# Nanobody recognition of a charged strand and helix on a Bacteroidia thioredoxin domain-containing protein

## The chemical problem

The target is a thioredoxin domain-containing protein from Bacteroidia; the sequence used here may be one domain of it. The site considered combines strand residues L77, K80, E81, V82, L83, R84 and R85 with helix residues R100, T101, E103, L104 and L105, and adds R15, D78 and N107 from loops. Greasy side chains thus lie among charges of both signs, so a binder has to bury the former without leaving the latter unanswered.

Target sequence: MNLSLSELKGLQEKRESFYIYFSAPSCGVCEALSPKLRGMMQEQFPKLKAFYIDSSLQPEFAAQLGLYTNPGILVYLDGKEVLRRSRSIGVSQVEEEIRRTYELLFN

The binder is a nanobody, a single antibody domain that usually contacts its target through three loops, CDR1 to CDR3. Its residues are numbered sequentially along the chain.

Starting nanobody sequence: QVQLQESGGGLVQAGGSLRLSCAASGNIKNVLYQGWYRQAPGKERELVAGITVRGGTLYADSVKGRFTISRDNAKNTVYLQMNSLKPEDTAVYYCAVELFRSATSNFDEGYWGQGTQVTVSS

Predicted complex (target, then binder):
């Protein structure tokens, strides 16, 4: 999957809600985390669009967003960046930190 | 910083109506939620009504059907229309704002008005 900085800016200007998951093929933690994060996001936050980015194929995109390690996640709600985590990502912590804002926007 | 200016409180007979206003100014681009809370003497502050940045509304059960929250986006002003008022609605009413939390911030950014007294006599 490919996402440019100009496309990201466009999503933010349209006040979209989405997340970006950064990984690489050589990252075993990324492979273990991906299905758990995807499952939780689909179940608890179904209105978020998902972007899965291979950082090894888009290193400039990741670096310009300040993500230098894998895994990484950015969450945008109503076009605003509300969460960023890298390396050590707890799925339940991500859920807890975005739930109130998500519910205010969509429930 | 966000500044909140409340108005519209006062004394009214039971069954009457009042309209509260809350004008917001300052850094209002990041407002997620704006709401009305009330506190009667000797009681805890409680939610009355709220409106989100996308226009979603919520109400306490005790006011559903009697109170209506609305927003004038051009004036950055939220209104609470209070109909069929009861003595139990007597309280200080506070306007409050919650901002979107920044991804790099660890603190809540919320602001409160000074409060406006609503007194409902029987």
């Amino acid at each position: 999957m490919n996402l440019s900085l100009s496309e990201l800016k466009g999503l933010q200007e349209k006040r979209e809600s989405f997340y970006i998951y950064f990984s690489a093929p050589s990252c075993g933690v990324c492979e273990a985390l991906s299905p758990k994060l995807r499952g939780m996001m689909q179940e608890q936050f179904p209105k978020l669009k998902a972007f899965y980015i291979d950082s090894s194929l888009q290193p400039e995109f990741a670096a310009q967003l300040g993500l230098y390690t894998n895994p990484g996640i950015l969450v945008y709600l109503d076009g605003k960046e509300v969460l960023r985590r890298s390396r050590s990502i707890g799925v339940s912590q991500v859920e807890e930190e975005i739930r109130r804002t998500y519910e205010l926007l969509f429930n | 910083q966000v500044q909140l200016q409340e108005s519209g409180g006062g004394l009214v007979q039971a069954g009457g109506s009042l309209r509260l206003s809350c004008a917001a100014s300052g850094n209002i681009k990041n407002v997620l939620y704006q709401g009305w809370y009330r506190q009667a003497p000797g009681k805890e502050r409680e939610l009355v009504a709220g409106i989100t940045v996308r226009g979603g509304t919520l109400y306490a059960d005790s006011v559903k059907g009697r109170f209506t929250i609305s927003r004038d986006n051009a004036k950055n002003t939220v209104y609470l229309q209070m109909n069929s008022l009861k003595p139990e609605d007597t309280a200080v009413y506070y306007c409050a704002v919650e901002l979107f939390r920044s991804a790099t911030s660890n603190f809540d950014e919320g602001y409160w008005g000074q409060g406006t007294q609503v007194t409902v006599s029987s």

Structures and binding calls alike come from computation; nothing here has been measured, and whether any of these proteins binds is unknown. The starting sequence has no confidently predicted placement on the target. Each mutant below is compared with the parent sequence, meaning the best one so far.

## A103P

The first mutant carries A to P at position 103, in CDR3. Predicted call: the mutation enhances binding, and the mutant becomes the parent sequence. With alanine there is no reliable pose to describe. With proline, the binder's P103 rests against the target's E81 and L83, and its backbone hydrogen-bonds with the backbone of R84. A plausible reason is that proline stiffens the loop and offers a compact nonpolar surface to the strand.

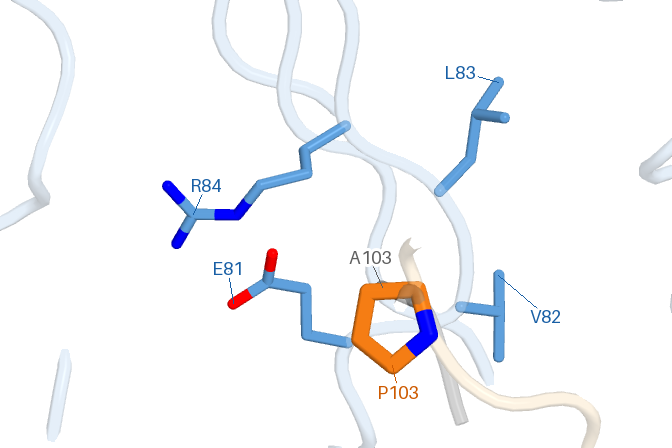
Close-up of A103P with the target's E81, V82, L83 and R84; the old side chain is gray, the new one orange and the target residues blue. Throughout, dashed lines are the polar contacts of just the one model drawn; the description keeps to bonds found in a majority of the models.

## R54Q

With R to Q at position 54, in CDR2, predicted binding goes down, and the parent sequence stands. In the parent, R54 forms a salt bridge with the target's D78 and its side chain hydrogen-bonds to the backbone of R15, although R15 also places a like charge nearby. The glutamine mutant has no trustworthy pose. Glutamine is neutral, so the loss of charge pairing with D78 probably matters more than relief from R15.

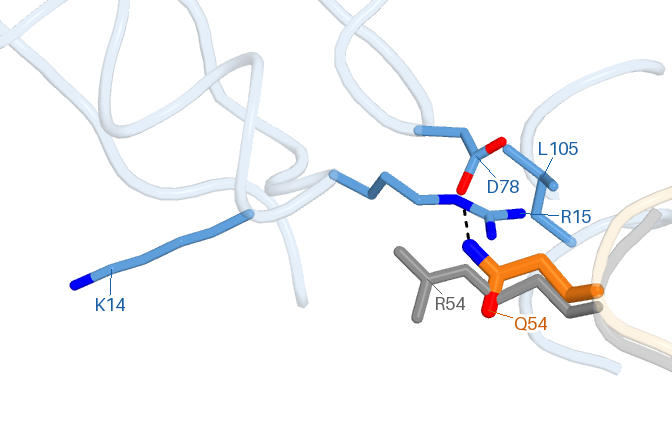
Close-up of R54Q with the target's K14, R15, D78 and L105.

## R101P

Once R becomes P at position 101, in CDR3, the binder is predicted to be a tighter one, and the mutation is kept. The parent's R101 lies against V82 and E97 of the target, with a side-chain hydrogen bond to the backbone of E97. P101 gives up that bond and contacts V82 and the target's T101 instead. The likely gain is a compact, nonpolar side chain beside V82.

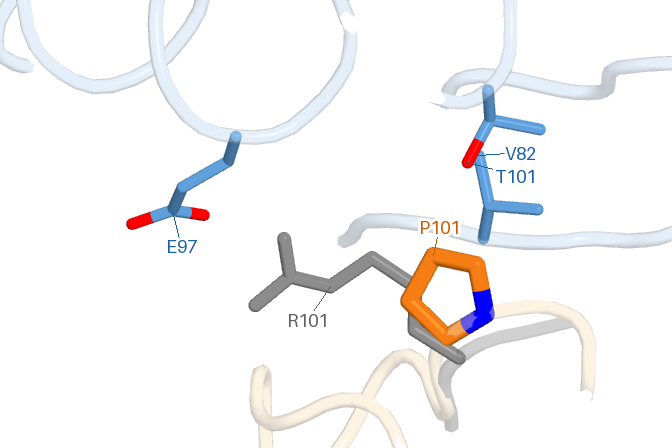
Close-up of R101P with the target's V82, E97 and T101.

## N30D and P103I

This mutant combines N to D at position 30, in CDR1, with P to I at position 103. Predicted call: the pair reduces binding, so the parent sequence is unchanged. Beforehand, N30 hydrogen-bonds to the target's K80, while P103 covers E81, V82 and L83. Afterwards neither residue can be placed with confidence. An aspartate near K80 looks reasonable on charge alone, so the contacts do not explain the loss, and the two mutations cannot be separated.

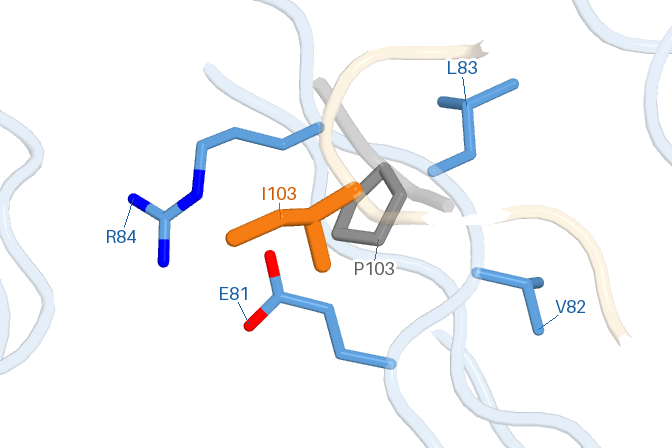
Close-up of P103I with the target's E81, V82, L83 and R84.

## L32N and F100H

With L to N at position 32, in CDR1, and F to H at position 100, in CDR3, predicted binding goes down sharply. The parent sequence is retained. Its L32 sits against the target's T101, L104 and L105, and its F100 against D78, K80, V82, T101 and L105. The mutant has no confident placement. Both replacements are more polar, which probably suits the leucine-rich part of this surface poorly, though the share of each is unknown.

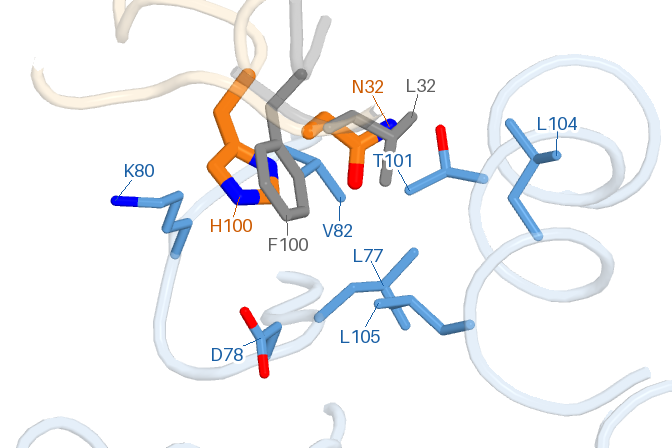
Close-up of F100H and L32N, laid onto the earlier design's pose, with the target's L77, D78, K80, V82, T101, L104 and L105.

## L58R and N106G

Once L58R, in CDR2, and N106G, in CDR3, are introduced together, the binder becomes a tighter one by prediction, and it is the new parent sequence. L58 makes no lasting contact, whereas the side chain of R58 hydrogen-bonds to the backbones of the target's E103 and N107. G106 loses the contact that N106 had with E97. The backbone of P103 also gains a hydrogen bond to R85. Arginine's long polar side chain may account for the new bonds at the helix end, but the pair is tested only as a pair.

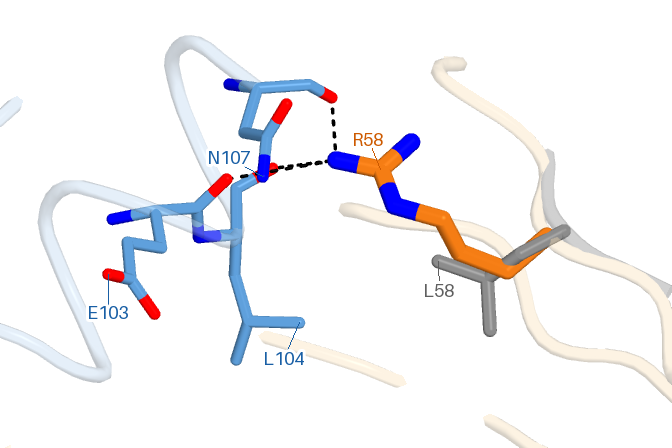
Close-up of L58R with the target's E103, L104 and N107.

## E98F and P103S

The next mutant changes E to F at position 98 and P to S at position 103, both in CDR3. Predicted call: binding is strongly reduced, and the parent sequence stays. E98 forms a salt bridge with the target's R100; F98 hardly meets that residue. S103 still lies along E81, V82 and L83 and hydrogen-bonds to E81, but the backbone bonds that P103 made to R84 and R85 are gone. The lost charge pairing at R100 is one likely contributor, not an isolated cause.

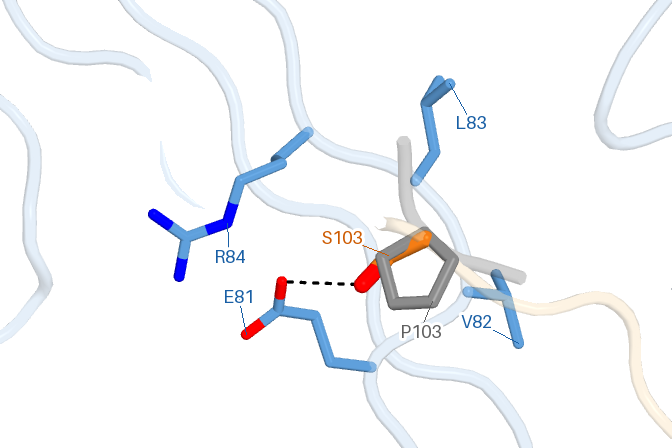
Close-up of P103S with the target's E81, V82, L83 and R84.

## R58Y and P103M

With R to Y at position 58 and P to M at position 103, the binder is predicted to bind far less well, and the parent sequence is not replaced. Y58 has no stable contact, so the side-chain bonds from R58 to the backbones of E103 and N107 vanish. M103 leans on R84 but leaves E81 and L83, and the backbone bonds of P103 disappear. Tyrosine evidently does not replace arginine's hydrogen bonds in this model; how much that costs alone is unresolved.

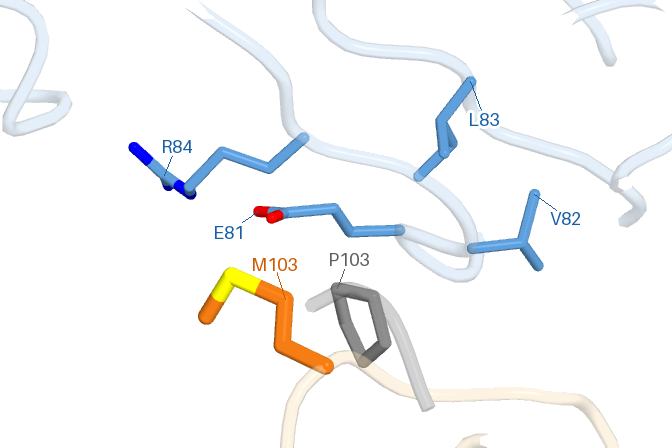
Close-up of P103M with the target's E81, V82, L83 and R84.

## T52N and T104E

Once T52N, in CDR2, and T104E, in CDR3, are in place, the binder becomes, by prediction, a tighter one, and both mutations carry forward. T52 merely touches L104; the side chain of N52 hydrogen-bonds to the backbones of the target's L104 and L105. Position 104 contacts R84 before and after, but glutamate brings a negative charge to that arginine, a plausible benefit. The gain comes despite losing backbone bonds from K29 to K80 and from P103 to R85. Neither mutation can claim it alone.

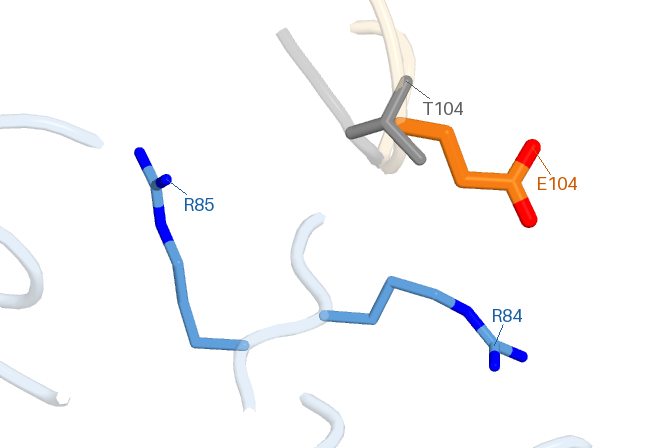
Close-up of T104E with the target's R84 and R85.

## E98D and S102R

This mutant pairs E to D at position 98 with S to R at position 102, both in CDR3. Predicted call: the pair does essentially nothing to binding, and the parent sequence is kept. D98 preserves the salt bridge with the target's R100 and also meets L104. Position 102 only grazes V82 with either side chain. Retaining the negative charge at position 98 probably explains much of the tolerance.

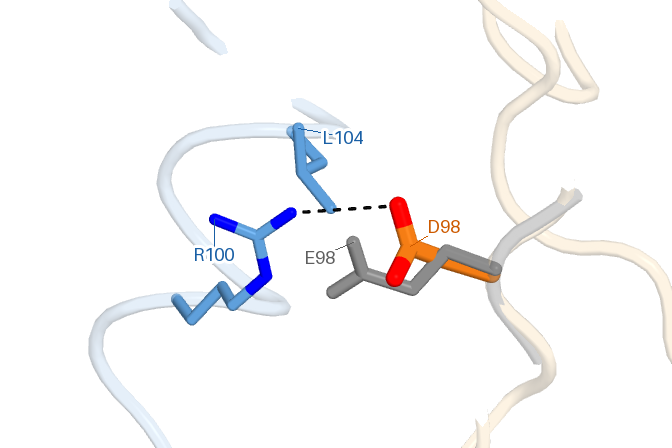
Close-up of E98D with the target's R100 and L104.

## F100D and P103W

With F to D at position 100 and P to W at position 103, predicted binding falls steeply, and the parent sequence remains. F100 had covered the target's D78, K80, T101 and L105, and P103 had rested on E81. Neither new residue has a confident placement. Aspartate removes an aromatic surface and puts a negative charge where D78 is already close, a likely handicap, but the contribution of tryptophan cannot be separated.

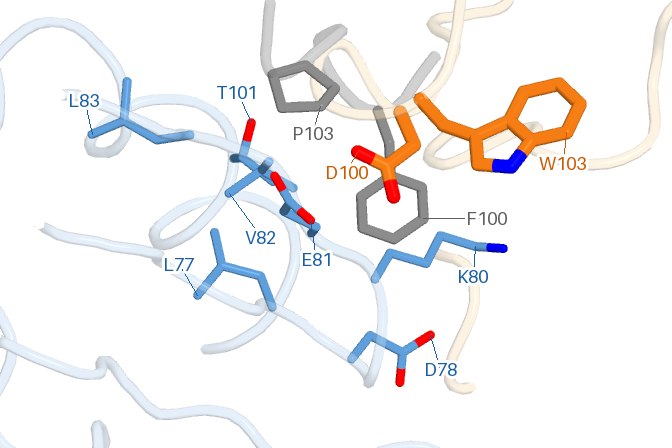
Close-up of F100D and P103W, laid onto the earlier design's pose, with the target's L77, D78, K80, E81, V82, L83 and T101.

## Y33F and S105T

Once Y33F, in CDR1, and S105T, in CDR3, are introduced, the binder is predicted to become a tighter one, and it is the new parent sequence. Both Y33 and F33 lie against the target's L104. T105 just reaches R85, where S105 had no steady contact. Elsewhere, R58 gains contact with L104 and a side-chain bond to its backbone, while F100 leaves L105. Losing the tyrosine hydroxyl may suit a leucine neighbor, but the pair is not resolved.

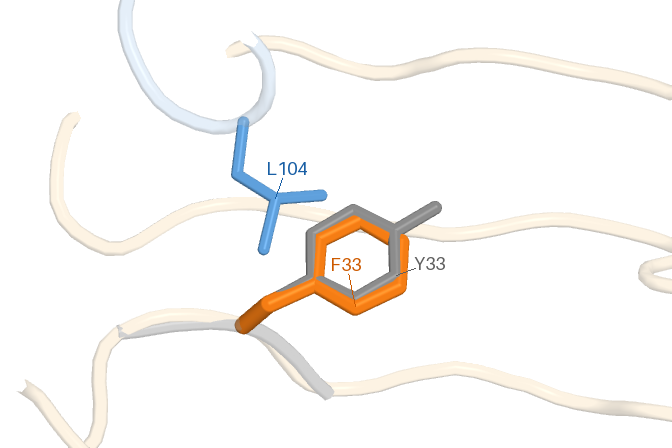
Close-up of Y33F with the target's L104.

## P103K

The mutant with P to K at position 103 stands alone, so its effect belongs to that position. Predicted call: it reduces binding, and the parent sequence stays. P103 covers E81, V82 and L83 and shares a backbone hydrogen bond with R84. K103 keeps only E81 and sets a positive charge near R84, a likely penalty. The neighboring E104 also loses its contacts with R84 and R85.

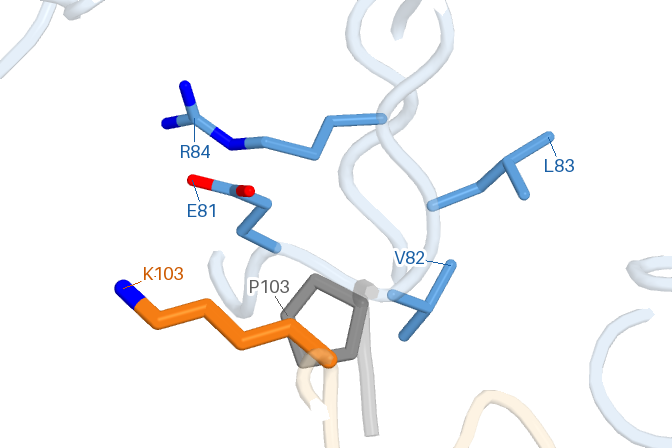
Close-up of P103K with the target's E81, V82, L83 and R84.

## P101N and D108W

With P to N at position 101 and D to W at position 108, both in CDR3, predicted binding drops heavily, and the parent sequence holds. Yet the contacts look richer: N101 keeps V82 and adds side-chain hydrogen bonds to the backbone of E97 and to the target's T101, while W108 lies on R100, which D108 only grazed. E104 does lose its contact with R84, but the contacts as a whole do not explain so large a loss.

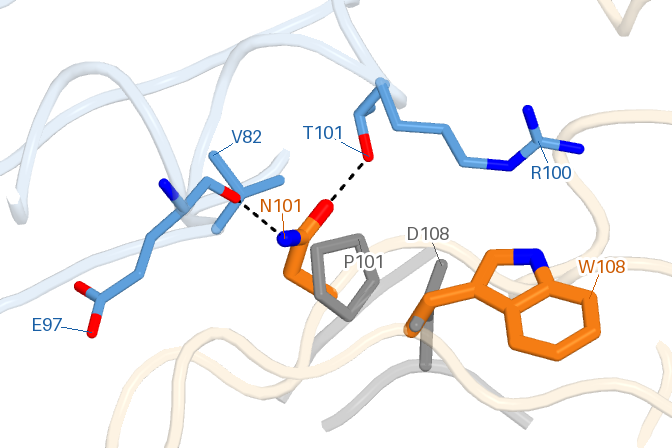
Close-up of P101N and D108W with the target's V82, E97, R100 and T101.

## S102A

Once S becomes A at position 102, the binder is predicted to be neither tighter nor weaker, and the parent sequence is kept. Serine and alanine alike just brush the target's V82. With so little contact, losing a small hydroxyl would be expected to matter little.

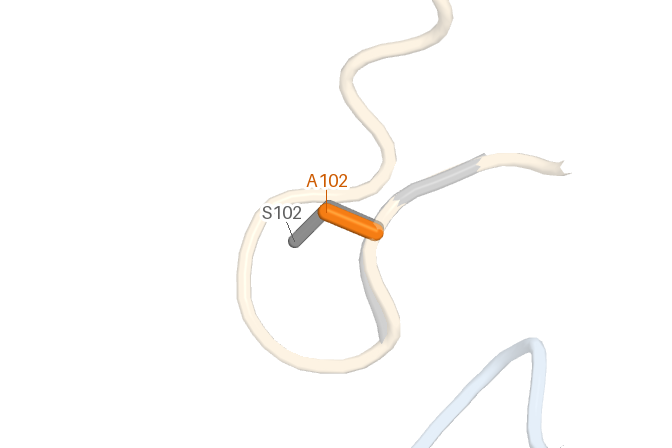
Close-up of S102A, where no target residue is close enough to be drawn.

## L32M and F100L

This mutant combines L to M at position 32 with F to L at position 100. Predicted call: binding is greatly reduced, and the parent sequence stays. M32 keeps T101 and L105 of the target but loses L104. L100 retains only K80, where F100 also covered D78 and T101. Leucine is nonpolar but smaller than phenylalanine and not aromatic, so reduced coverage is a likely factor. Contacts from E98 to R100 and from E104 to R84 vanish too.

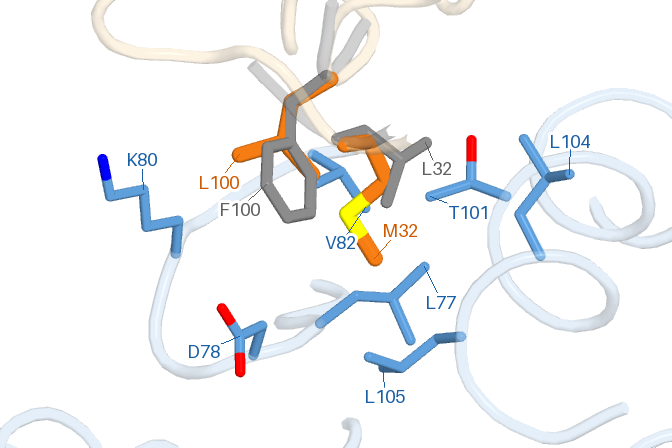
Close-up of F100L and L32M with the target's L77, D78, K80, V82, T101, L104 and L105.

## S102N, D108G and G110D

With S to N at position 102, D to G at position 108 and G to D at position 110, all in CDR3, predicted binding goes up, and the triple mutant becomes the parent sequence. N102 still only skims V82, G108 gives up a marginal touch on R100, and position 110 has no steady contact before or after. The contacts therefore do not explain the gain, nor show which mutation matters.

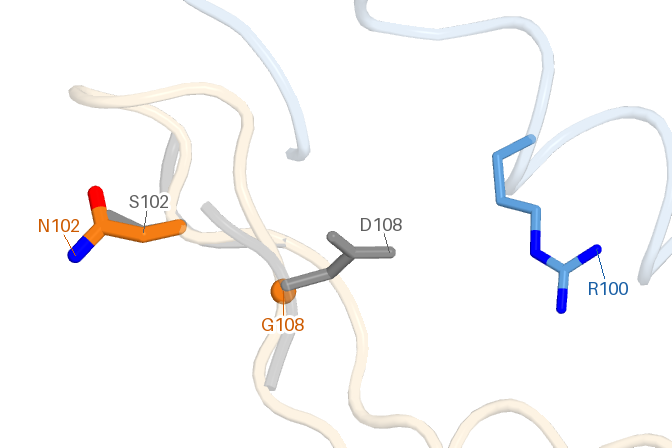
Close-up of S102N and D108G with the target's R100.

## F100Y and P103F

Once F100Y and P103F are introduced together, the binder becomes, by prediction, a much weaker one, and the parent sequence is not replaced. Y100 keeps D78, K80 and T101 and adds a hydrogen bond to D78. F103 still covers the strand and keeps its backbone bond with R84, but the one to R85 is lost, as is the contact between E104 and R84. These modest losses only partly account for the size of the drop.

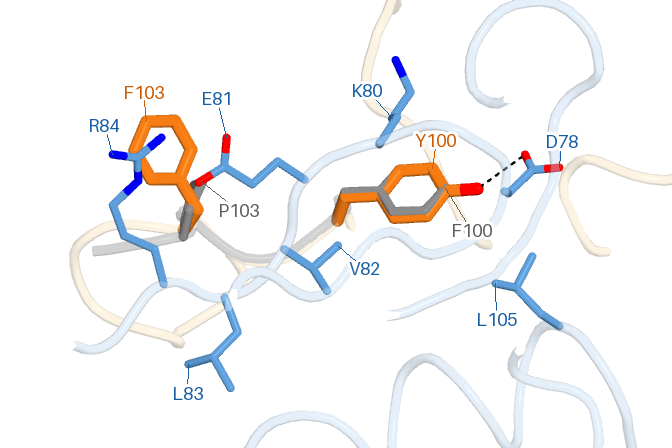
Close-up of F100Y and P103F with the target's D78, K80, E81, V82, L83, R84 and L105.

## The final sequence

The S102N, D108G and G110D mutant is the best overall, with a confidently predicted interface and a far better predicted ranking than the starting sequence.

Final nanobody sequence: QVQLQESGGGLVQAGGSLRLSCAASGNIKNVLFQGWYRQAPGKERELVAGINVRGGTRYADSVKGRFTISRDNAKNTVYLQMNSLKPEDTAVYYCAVELFPNPETGFGEDYWGQGTQVTVSS

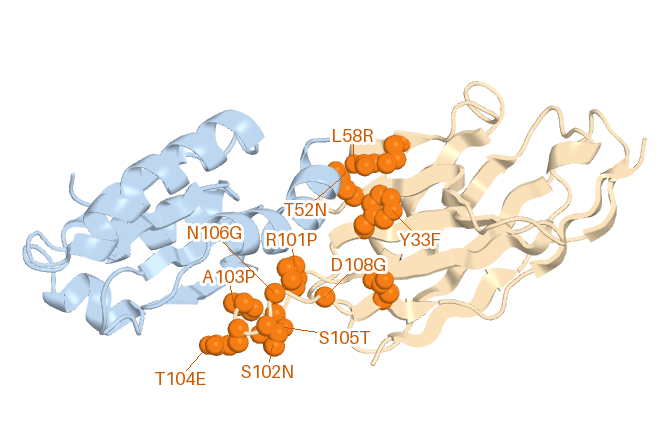
The whole final complex, with the target pale blue, the binder pale orange and the side chains that differ from the start shown as orange spheres.

## What this target wants from a binder

The predictions favor a compact, nonpolar CDR3 along the target's strand. Proline at position 103 is the clearest case: it improves on alanine by itself, and lysine by itself is worse. Isoleucine, serine, methionine, tryptophan and phenylalanine also accompany losses, though always beside another mutation. Proline at position 101 outranks arginine in isolation; asparagine there fares badly only in company with D108W.

Phenylalanine at position 100 and leucine at position 32 appear to cover the junction of strand and helix. Every replacement tried accompanies a large loss, but always within a pair, so keeping both is prudent rather than proven.

Charge should be matched. R54 facing D78 is supported by a single mutation. An acid at position 98 facing R100 looks useful, and aspartate seems to serve about as well as glutamate. E104 near R84, N52 and R58 at the helix backbone, and F33 against L104 all arrive in favorable combinations, so their separate worth is unsettled. Position 102 seems permissive. What to avoid is extra positive charge beside R84, loss of the positive charge at position 54 and, more tentatively, polar groups in place of F100 or L32. New contacts alone are no guarantee: P101N with D108W gains several and is still predicted to bind much less well.